# A helical minibinder on the surface of a DUF7344 protein

The binder covers a mostly helical surface of a DUF7344 domain-containing protein from Natrialbaceae. Aromatic rings and leucines form a hydrophobic patch there, bordered by charged side chains. Every structure here is computed, and each effect comes from how a structure prediction model rates the interface, not from measurement.

Target sequence: MTTKPVDATPTETELSLPSNLIFELLLDDQRRYALYYLSRNVEAVSLEVLIDRIADREGVDNDGIDCIAIEFHHNHLRKLIDSDVLQYDSDAETVERRTAARSLDPYLELAYADEP

Starting binder, 72 residues: SSPLTRDARFMLKALLMSIAHNDTEAVLSLLKSIKKVVRQAEDAGDKKATREVKKVLKEAEKETDAFLAANQ

Predicted structure:
């Protein structure tokens, strides 16, 4: 069986996320913006602050903020943690990007190139 | 604009990047995703989003057809 040279160099090279996972993570408006916001804020960010930023962009009322919070905490957060792109500190209620999230950066820059 | 419209516009941008990288599998996957967003907009009854997302789909189809023809 002939082994073909492949891409990954294990030691100092971070493995990139496969394209299908990148798109899965980025093909939701709220999840995409959350990841973008975190890419601009390299330190841990309060989950409450992140949710408020998403809500502000959507222009929703207090009921809408509650809906975003429930969906983010119950669905989006779990997906991001399971994909190894985000870590969540439940005691501090903060989120922070993991190294693998760097694979998303070219797409995030593309998505938000026109925004400050 | 609606979240569905923003999703579709992102998918088009990602599709164009995938074309630049000659990634046929990604191009086709993203086109399929845009078609799904059209159905979502229609199911939601959002006429403005449906119109906007269909415009995105038309552009994505044009770019995909040109890409596939060039790689035959």
């Amino acid at each position: 069986m002939t082994t073909k040279p492949v891409d990954a160099t294990p030691t100092e090279t971070e493995l990139s996320l496969p394209s299908n996972l990148i798109f899965e993570l980025l093909l939701d408006d709220q999840r995409r913006y959350a990841l973008y916001y975190l890419s601009r804020n390299v330190e841990a960010v309060s989950l409450e602050v992140l949710i408020d930023r998403i809500a502000d962009r959507e222009g929703v009322d207090n009921d809408g903020i509650d809906c975003i919070a429930i969906e983010f905490h119950h669905n989006h957060l779990r997906k991001l943690i399971d994909s190894d792109v985000l870590q969540y500190d439940s005691d501090a209620e903060t989120v922070e990007r993991r190294t693998a999230a760097r694979s998303l950066d070219p797409y995030l820059e593309l998505a938000y190139a026109d925004e400050p | 604009s609606s979240p569905l419209t923003r999703d579709a516009r992102f998918m088009l941008k990602a599709l164009l990047m995938s074309i630049a990288h000659n990634d046929t599998e990604a191009v086709l996957s993203l086109l399929k995703s845009i078609k799904k967003v059209v159905r979502q907009a229609e199911d939601a009854g959002d006429k403005k989003a449906t119109r906007e997302v269909k415009k995105v789909l038309k552009e994505a189809e044009k770019e995909t057809d040109a890409f596939l023809a060039a790689n035959q």

Binder helix 1 runs from the polar edge at target D29 and R32 across target L26, L27, Y107, L110 and A111, while helix 2 rests on target F23. Each variant is built from, and compared with, the best design so far, called the template. Residues belong to the binder unless marked as the target's.

## The ends of the binding face

The first variant combines P3→L and R6→H at the start of helix 1. Both original residues lie against target D29, and R6 forms a salt bridge with it while sitting near the like charge of target R57. The pair is predicted to diminish binding greatly. L3 meets target R57 and E58, H6 turns to target A111, Y112 and E115, and D7 loses its hydrogen bond to the backbone of target D29. This end of the helix seems to lose its anchorage, though either mutation could be responsible.

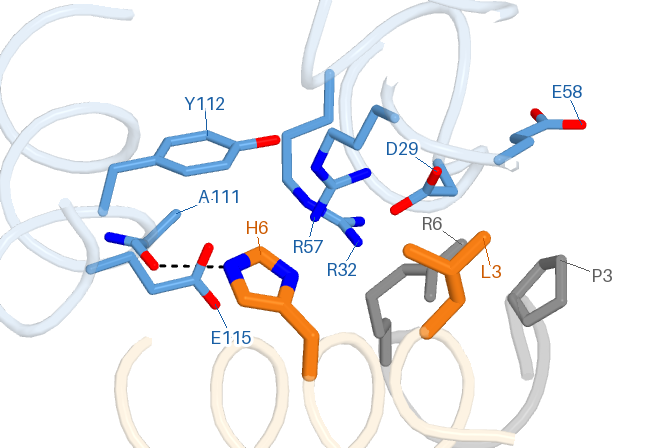
P3→L and R6→H near target D29, R57, E58, A111 and E115, with old side chains gray, new ones orange and target residues blue. Only one of the repeated predictions is pictured each time, with dashes for its possible hydrogen bonds; the discussion ignores those that don't recur across predictions.

Next, P3→A accompanies L30→Y, replacing residues that touch target D29 and F23, respectively. The modelled interface deteriorates. Both new side chains keep those partners, but the backbone hydrogen bond from D7 disappears and F10 leaves target L27. The bulky tyrosine may shift the binder, although its effect cannot be separated from the loss of proline.

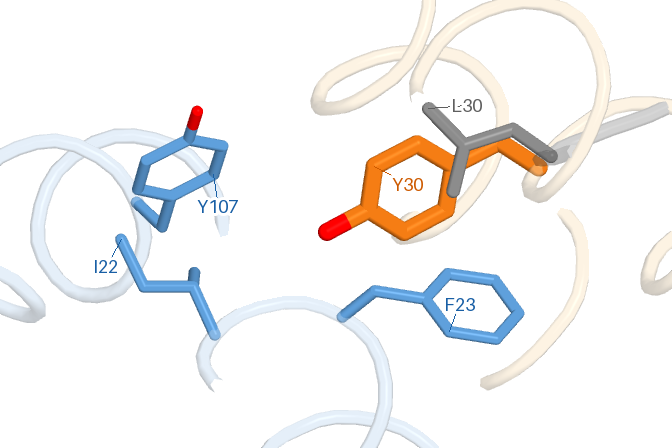
L30→Y beside target I22, F23 and Y107.

D23→Y alters the loop between helices 1 and 2, where the aspartate only grazes target S19. This mutation is expected to hurt. The tyrosine finds no lasting partner on the target, and the local contacts do little to explain the loss.

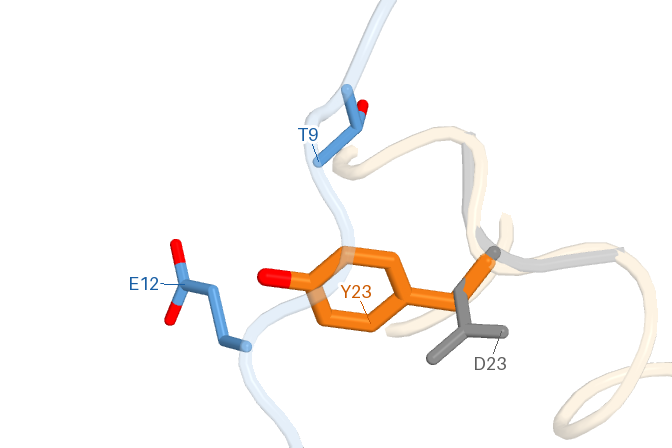
D23→Y with target T9 and E12, the old binder superimposed on the new pose.

## Helix 2 and the polar edge

In helix 2, S33→L replaces a serine that just brushes target L27. The change is predicted to boost binding. L33 settles against target F23, probably burying nonpolar surface that a small, polar serine cannot cover. This variant becomes the template.

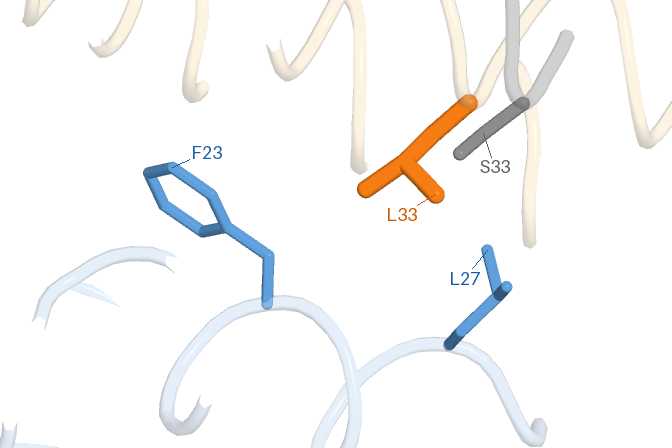
S33→L beside target F23 and L27.

P3→K puts a long, positive side chain in place of the proline resting on target D29. It is expected to reduce affinity sharply. K3 keeps that contact and adds a salt bridge to target D28, so the contacts alone do not account for the result. An exposed salt bridge often contributes little, and proline's rigid ring may matter more at the start of a helix.

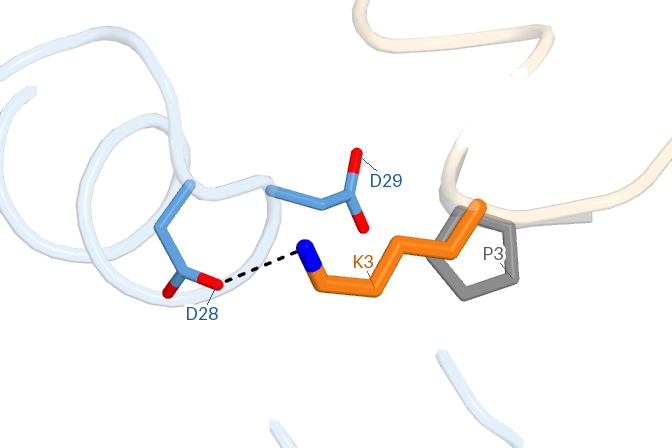
P3→K next to target D28 and D29.

S29→V changes a helix 2 serine that has no consistent contact with the target. The mutation is predicted to be harmful. Valine only skims target F23, perhaps burying too little to offset the modest helix propensity of a β-branched residue.

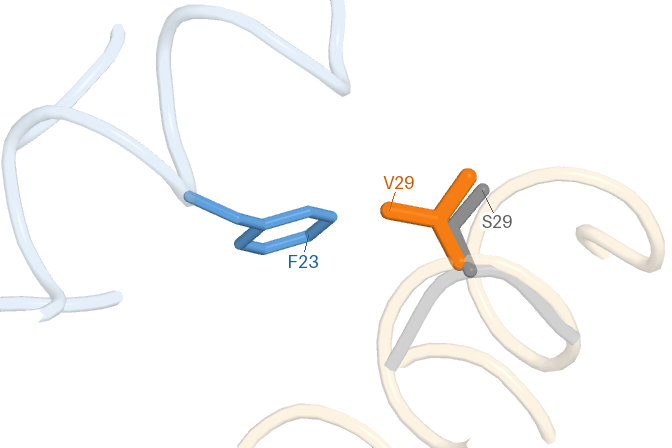
S29→V with target F23.

With P3→S, a small polar residue replaces the proline against target D29. The modelled interface deteriorates. Serine still touches the same target residue, which again suggests that proline contributes through its shape or its restraint of the backbone.

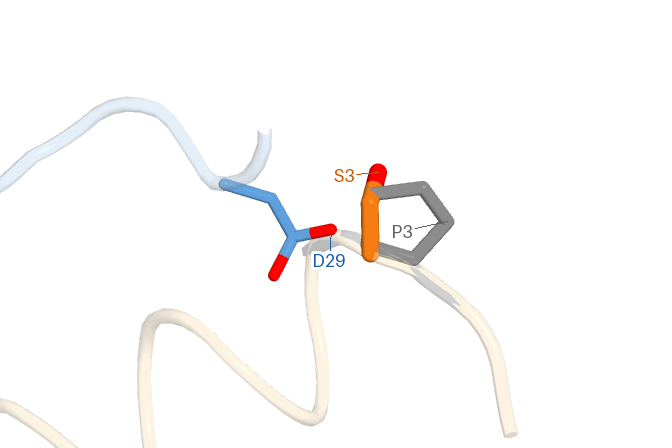
P3→S beside target D29.

H21→Q lies at the far end of helix 1, where the histidine has no regular target partner. The exchange is predicted to be harmless, with no gain either. Glutamine is equally unengaged, as fits a position outside the interface, and the template keeps H21.

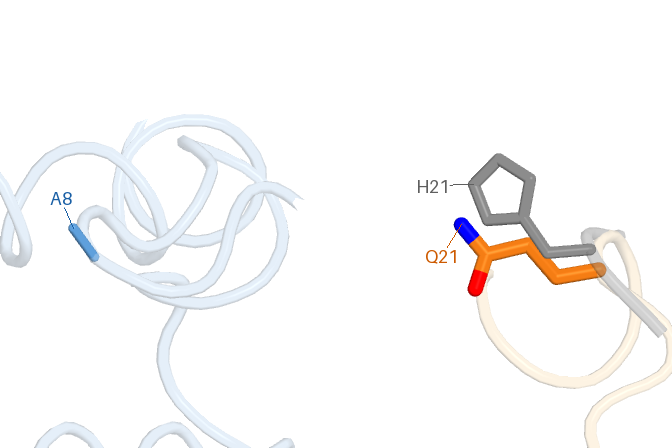
H21→Q with target A8.

P3→S and S29→V now come together, changing the proline on target D29 and the unengaged serine of helix 2. The combination is expected to hurt, as each mutation is alone. V29 does reach target N20 and F23 this time, but S3 hardly meets target D29. Added contact in one place apparently need not improve the whole.

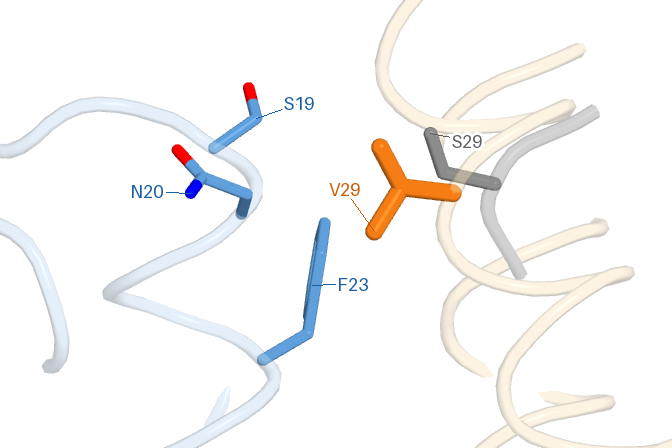
S29→V in the double variant, with target S19, N20 and F23.

## The hydrophobic patch and its borders

M17→I changes a helix 1 methionine that spans target Y107 and L110. It is predicted to diminish binding substantially. Isoleucine retains only target L110. Although both side chains are hydrophobic, the shorter, branched one probably lacks the reach and flexibility to cover both partners.

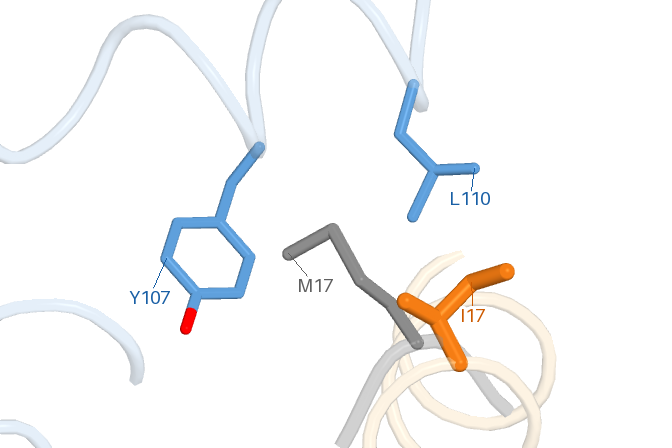
M17→I beside target Y107 and L110.

L30→M exchanges the leucine on target F23 for a longer, unbranched chain. The modelled interface deteriorates badly. M30 makes only glancing contact with target L27, while L33 loses target F23 and A14 trades target Y107 for target F23. The longer residue appears to disturb the seating of both helices.

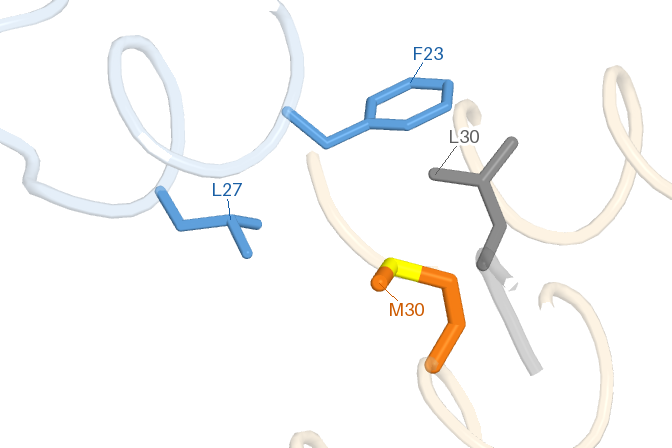
L30→M with target F23 and L27.

R6→Y puts an aromatic ring where arginine forms the salt bridge to target D29. This is expected to reduce affinity severely. The binder can no longer be placed reliably, so its new contacts are unknown. Both variants that replace R6 fare poorly, consistent with a need for positive charge opposite the aspartate.

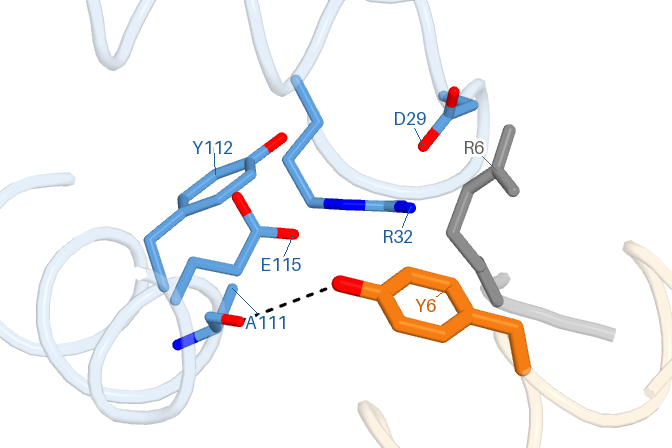
R6→Y with target D29, R32, A111, Y112 and E115.

A26→T enlarges a helix 2 alanine that touches target F23. Predicted binding is essentially unchanged. Threonine keeps the contact, and M11 and A14 also meet that ring, without any clear benefit. There seems to be room for a slightly larger residue, but A26 stays in the template.

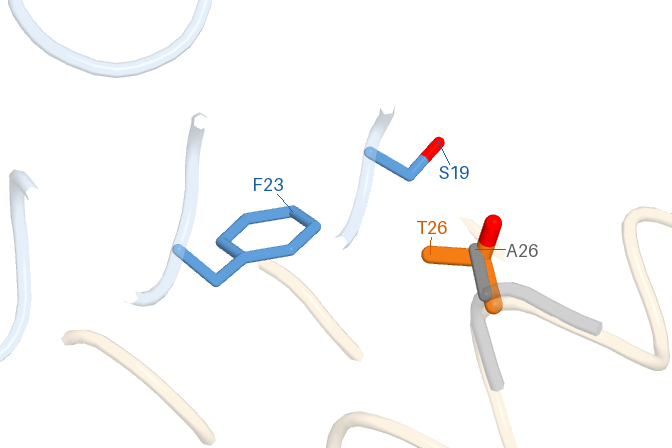
A26→T near target S19 and F23.

Another variant pairs K13→N with D23→H. In the template, K13 lies along target L110 and forms a salt bridge with target D114, while D23 grazes target S19. Together the mutations are predicted to be very harmful. N13 keeps target L110 but lacks the salt bridge, H23 scarcely reaches target T9, and P3 leaves target D29. Shortening residue 13, altering the loop, or both could underlie the loss.

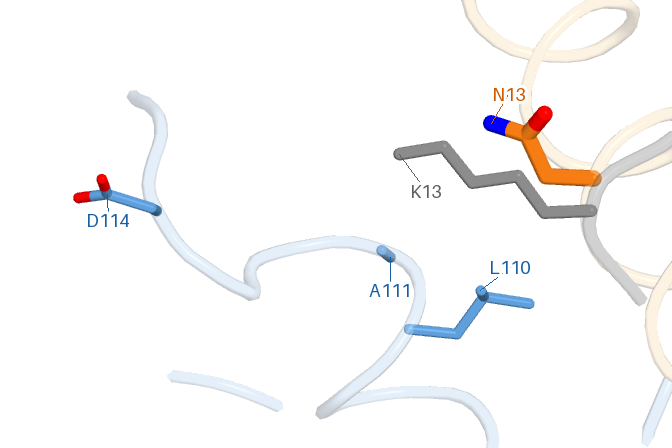
K13→N beside target L110, A111 and D114.

## Around target F23 and Y107

S29→V and L30→A change neighbours in helix 2: the serine without a steady partner and the leucine on target F23. The modelled interface improves. V29 lies against target N20 and F23, and A30 stays on that ring. M11 and A14 join them there, and L33 extends to target L27.

Since S29→V alone is predicted to hurt this same template, adding L30→A is what reverses the outcome. A smaller residue 30 may let the surrounding side chains close around target F23. Alanine is never tried alone, so whether it needs the valine is unknown. Both mutations enter the template.

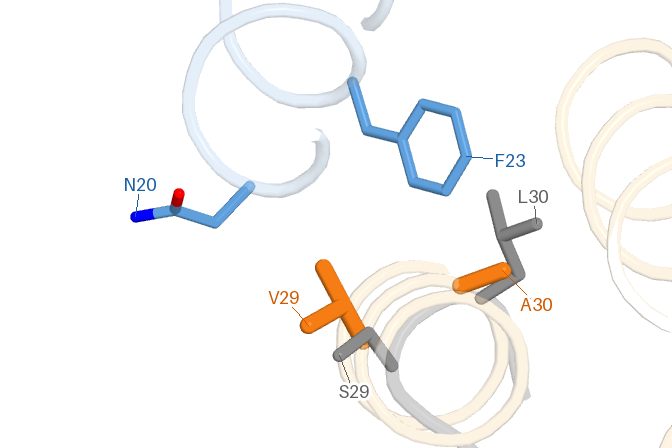
S29→V and L30→A with target N20 and F23.

F10→E puts a carboxylate in place of the helix 1 ring that sits among target L26, R32, Y107 and A111. The mutation is expected to hurt greatly. No trustworthy bound arrangement emerges. Glutamate probably cannot replace the ring's broad packing, and burying its charge would be costly even with target R32 nearby.

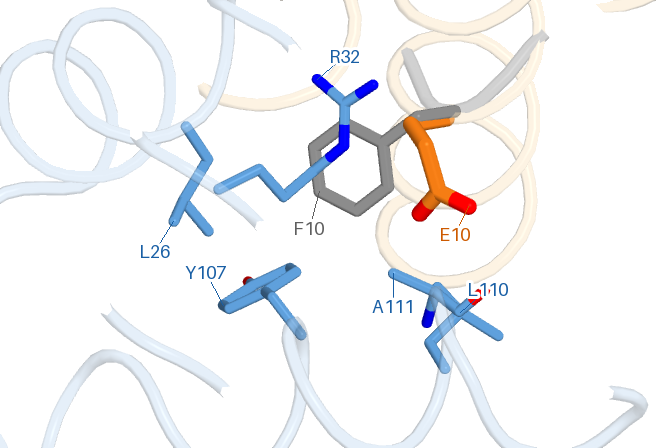
F10→E superimposed on the template's pose, with target L26, R32, Y107, L110 and A111.

K13→L and A30→K remove a lysine from target L110 and introduce one where alanine meets target F23. The pair is predicted to diminish binding drastically. The binder's placement becomes uncertain, leaving no contacts to interpret. A long, charged residue beside target F23 is a plausible cause, but neither mutation is isolated.

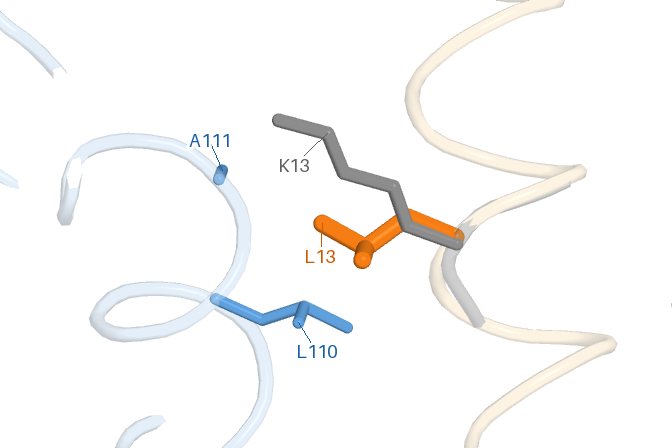
K13→L overlaid on the template's pose, with target L110 and A111.

K13→M replaces the lysine on target L110 with an uncharged chain of similar length. It is predicted to be harmless, leaving binding about level. M13 touches target L110 and A111, and M17 gains target P106. The nonpolar length of residue 13 may therefore count for more than its charge. The template retains K13.

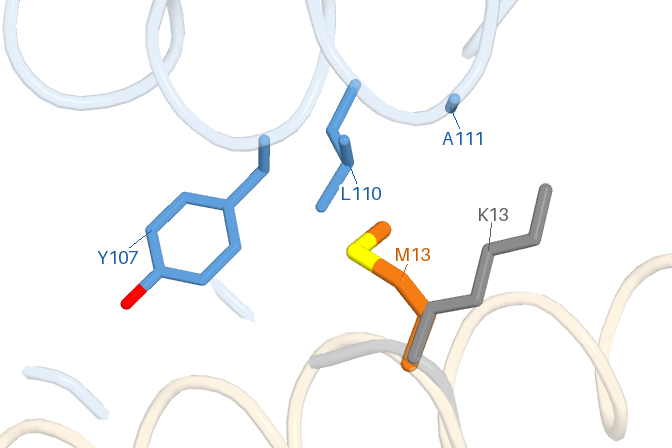
K13→M near target Y107, L110 and A111.

A14→G removes the methyl group that meets target F23 and Y107. This is expected to reduce affinity. Glycine makes only faint contact with those rings and target L110, while A26 loses target F23 and V37 loses target L27. The likely costs are a small cavity and a more flexible helix.

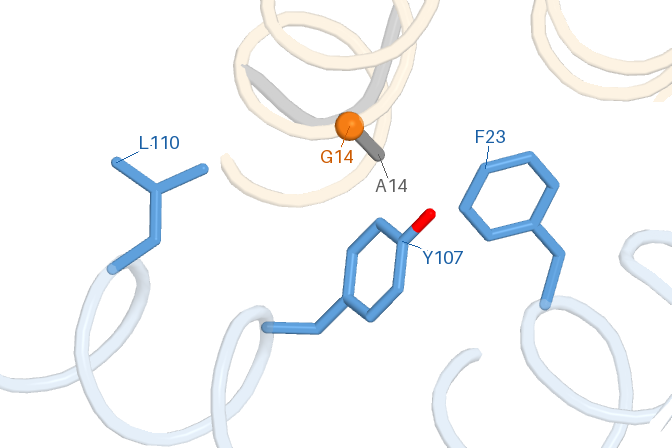
A14→G among target F23, Y107 and L110.

## The whole interface

The best design carries S29→V, L30→A and S33→L, all in helix 2. It is predicted to bind far better than the starting binder, and its interface is modelled with confidence.

Final binder: SSPLTRDARFMLKALLMSIAHNDTEAVLVALKLIKKVVRQAEDAGDKKATREVKKVLKEAEKETDAFLAANQ

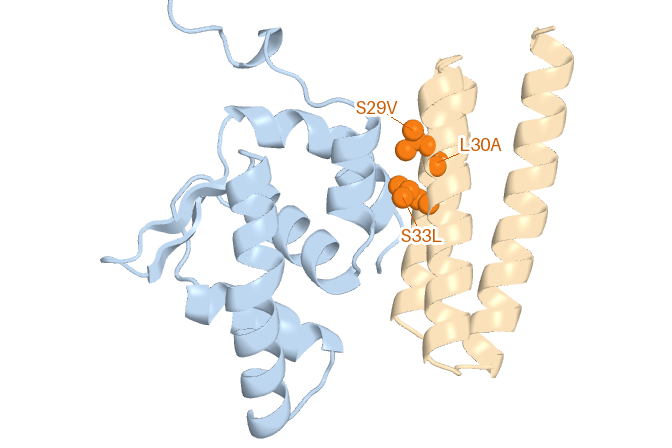
The final complex, with the target pale blue, the binder pale orange and the side chains changed by S29→V, L30→A and S33→L as orange spheres.

The predictions favor a binder that surrounds target F23 and L27 with closely fitted nonpolar side chains. Helix 2 supplies leucine at 33, a small residue at 26, and alanine at 30 together with valine at 29. V37 and K36 also cover target L27, and K36 forms a salt bridge with target E24, though neither position is varied.

On helix 1, the predictions favor an aromatic ring at 10, alanine at 14 and a methionine at 17 that reaches both target Y107 and L110. Position 13 accepts a long chain, either lysine or methionine. At the polar edge, the preferred arrangement keeps P3 and the positive R6 against target D29, with D7 paired to target R32.

The changes to avoid, by these predictions, are replacing P3 or R6, putting an acidic residue at 10, glycine at 14 or isoleucine at 17, and introducing valine at 29 while leucine remains at 30. Long or bulky replacements at 30 and rings at loop position 23 also look unfavorable, although some of that evidence comes from paired mutations.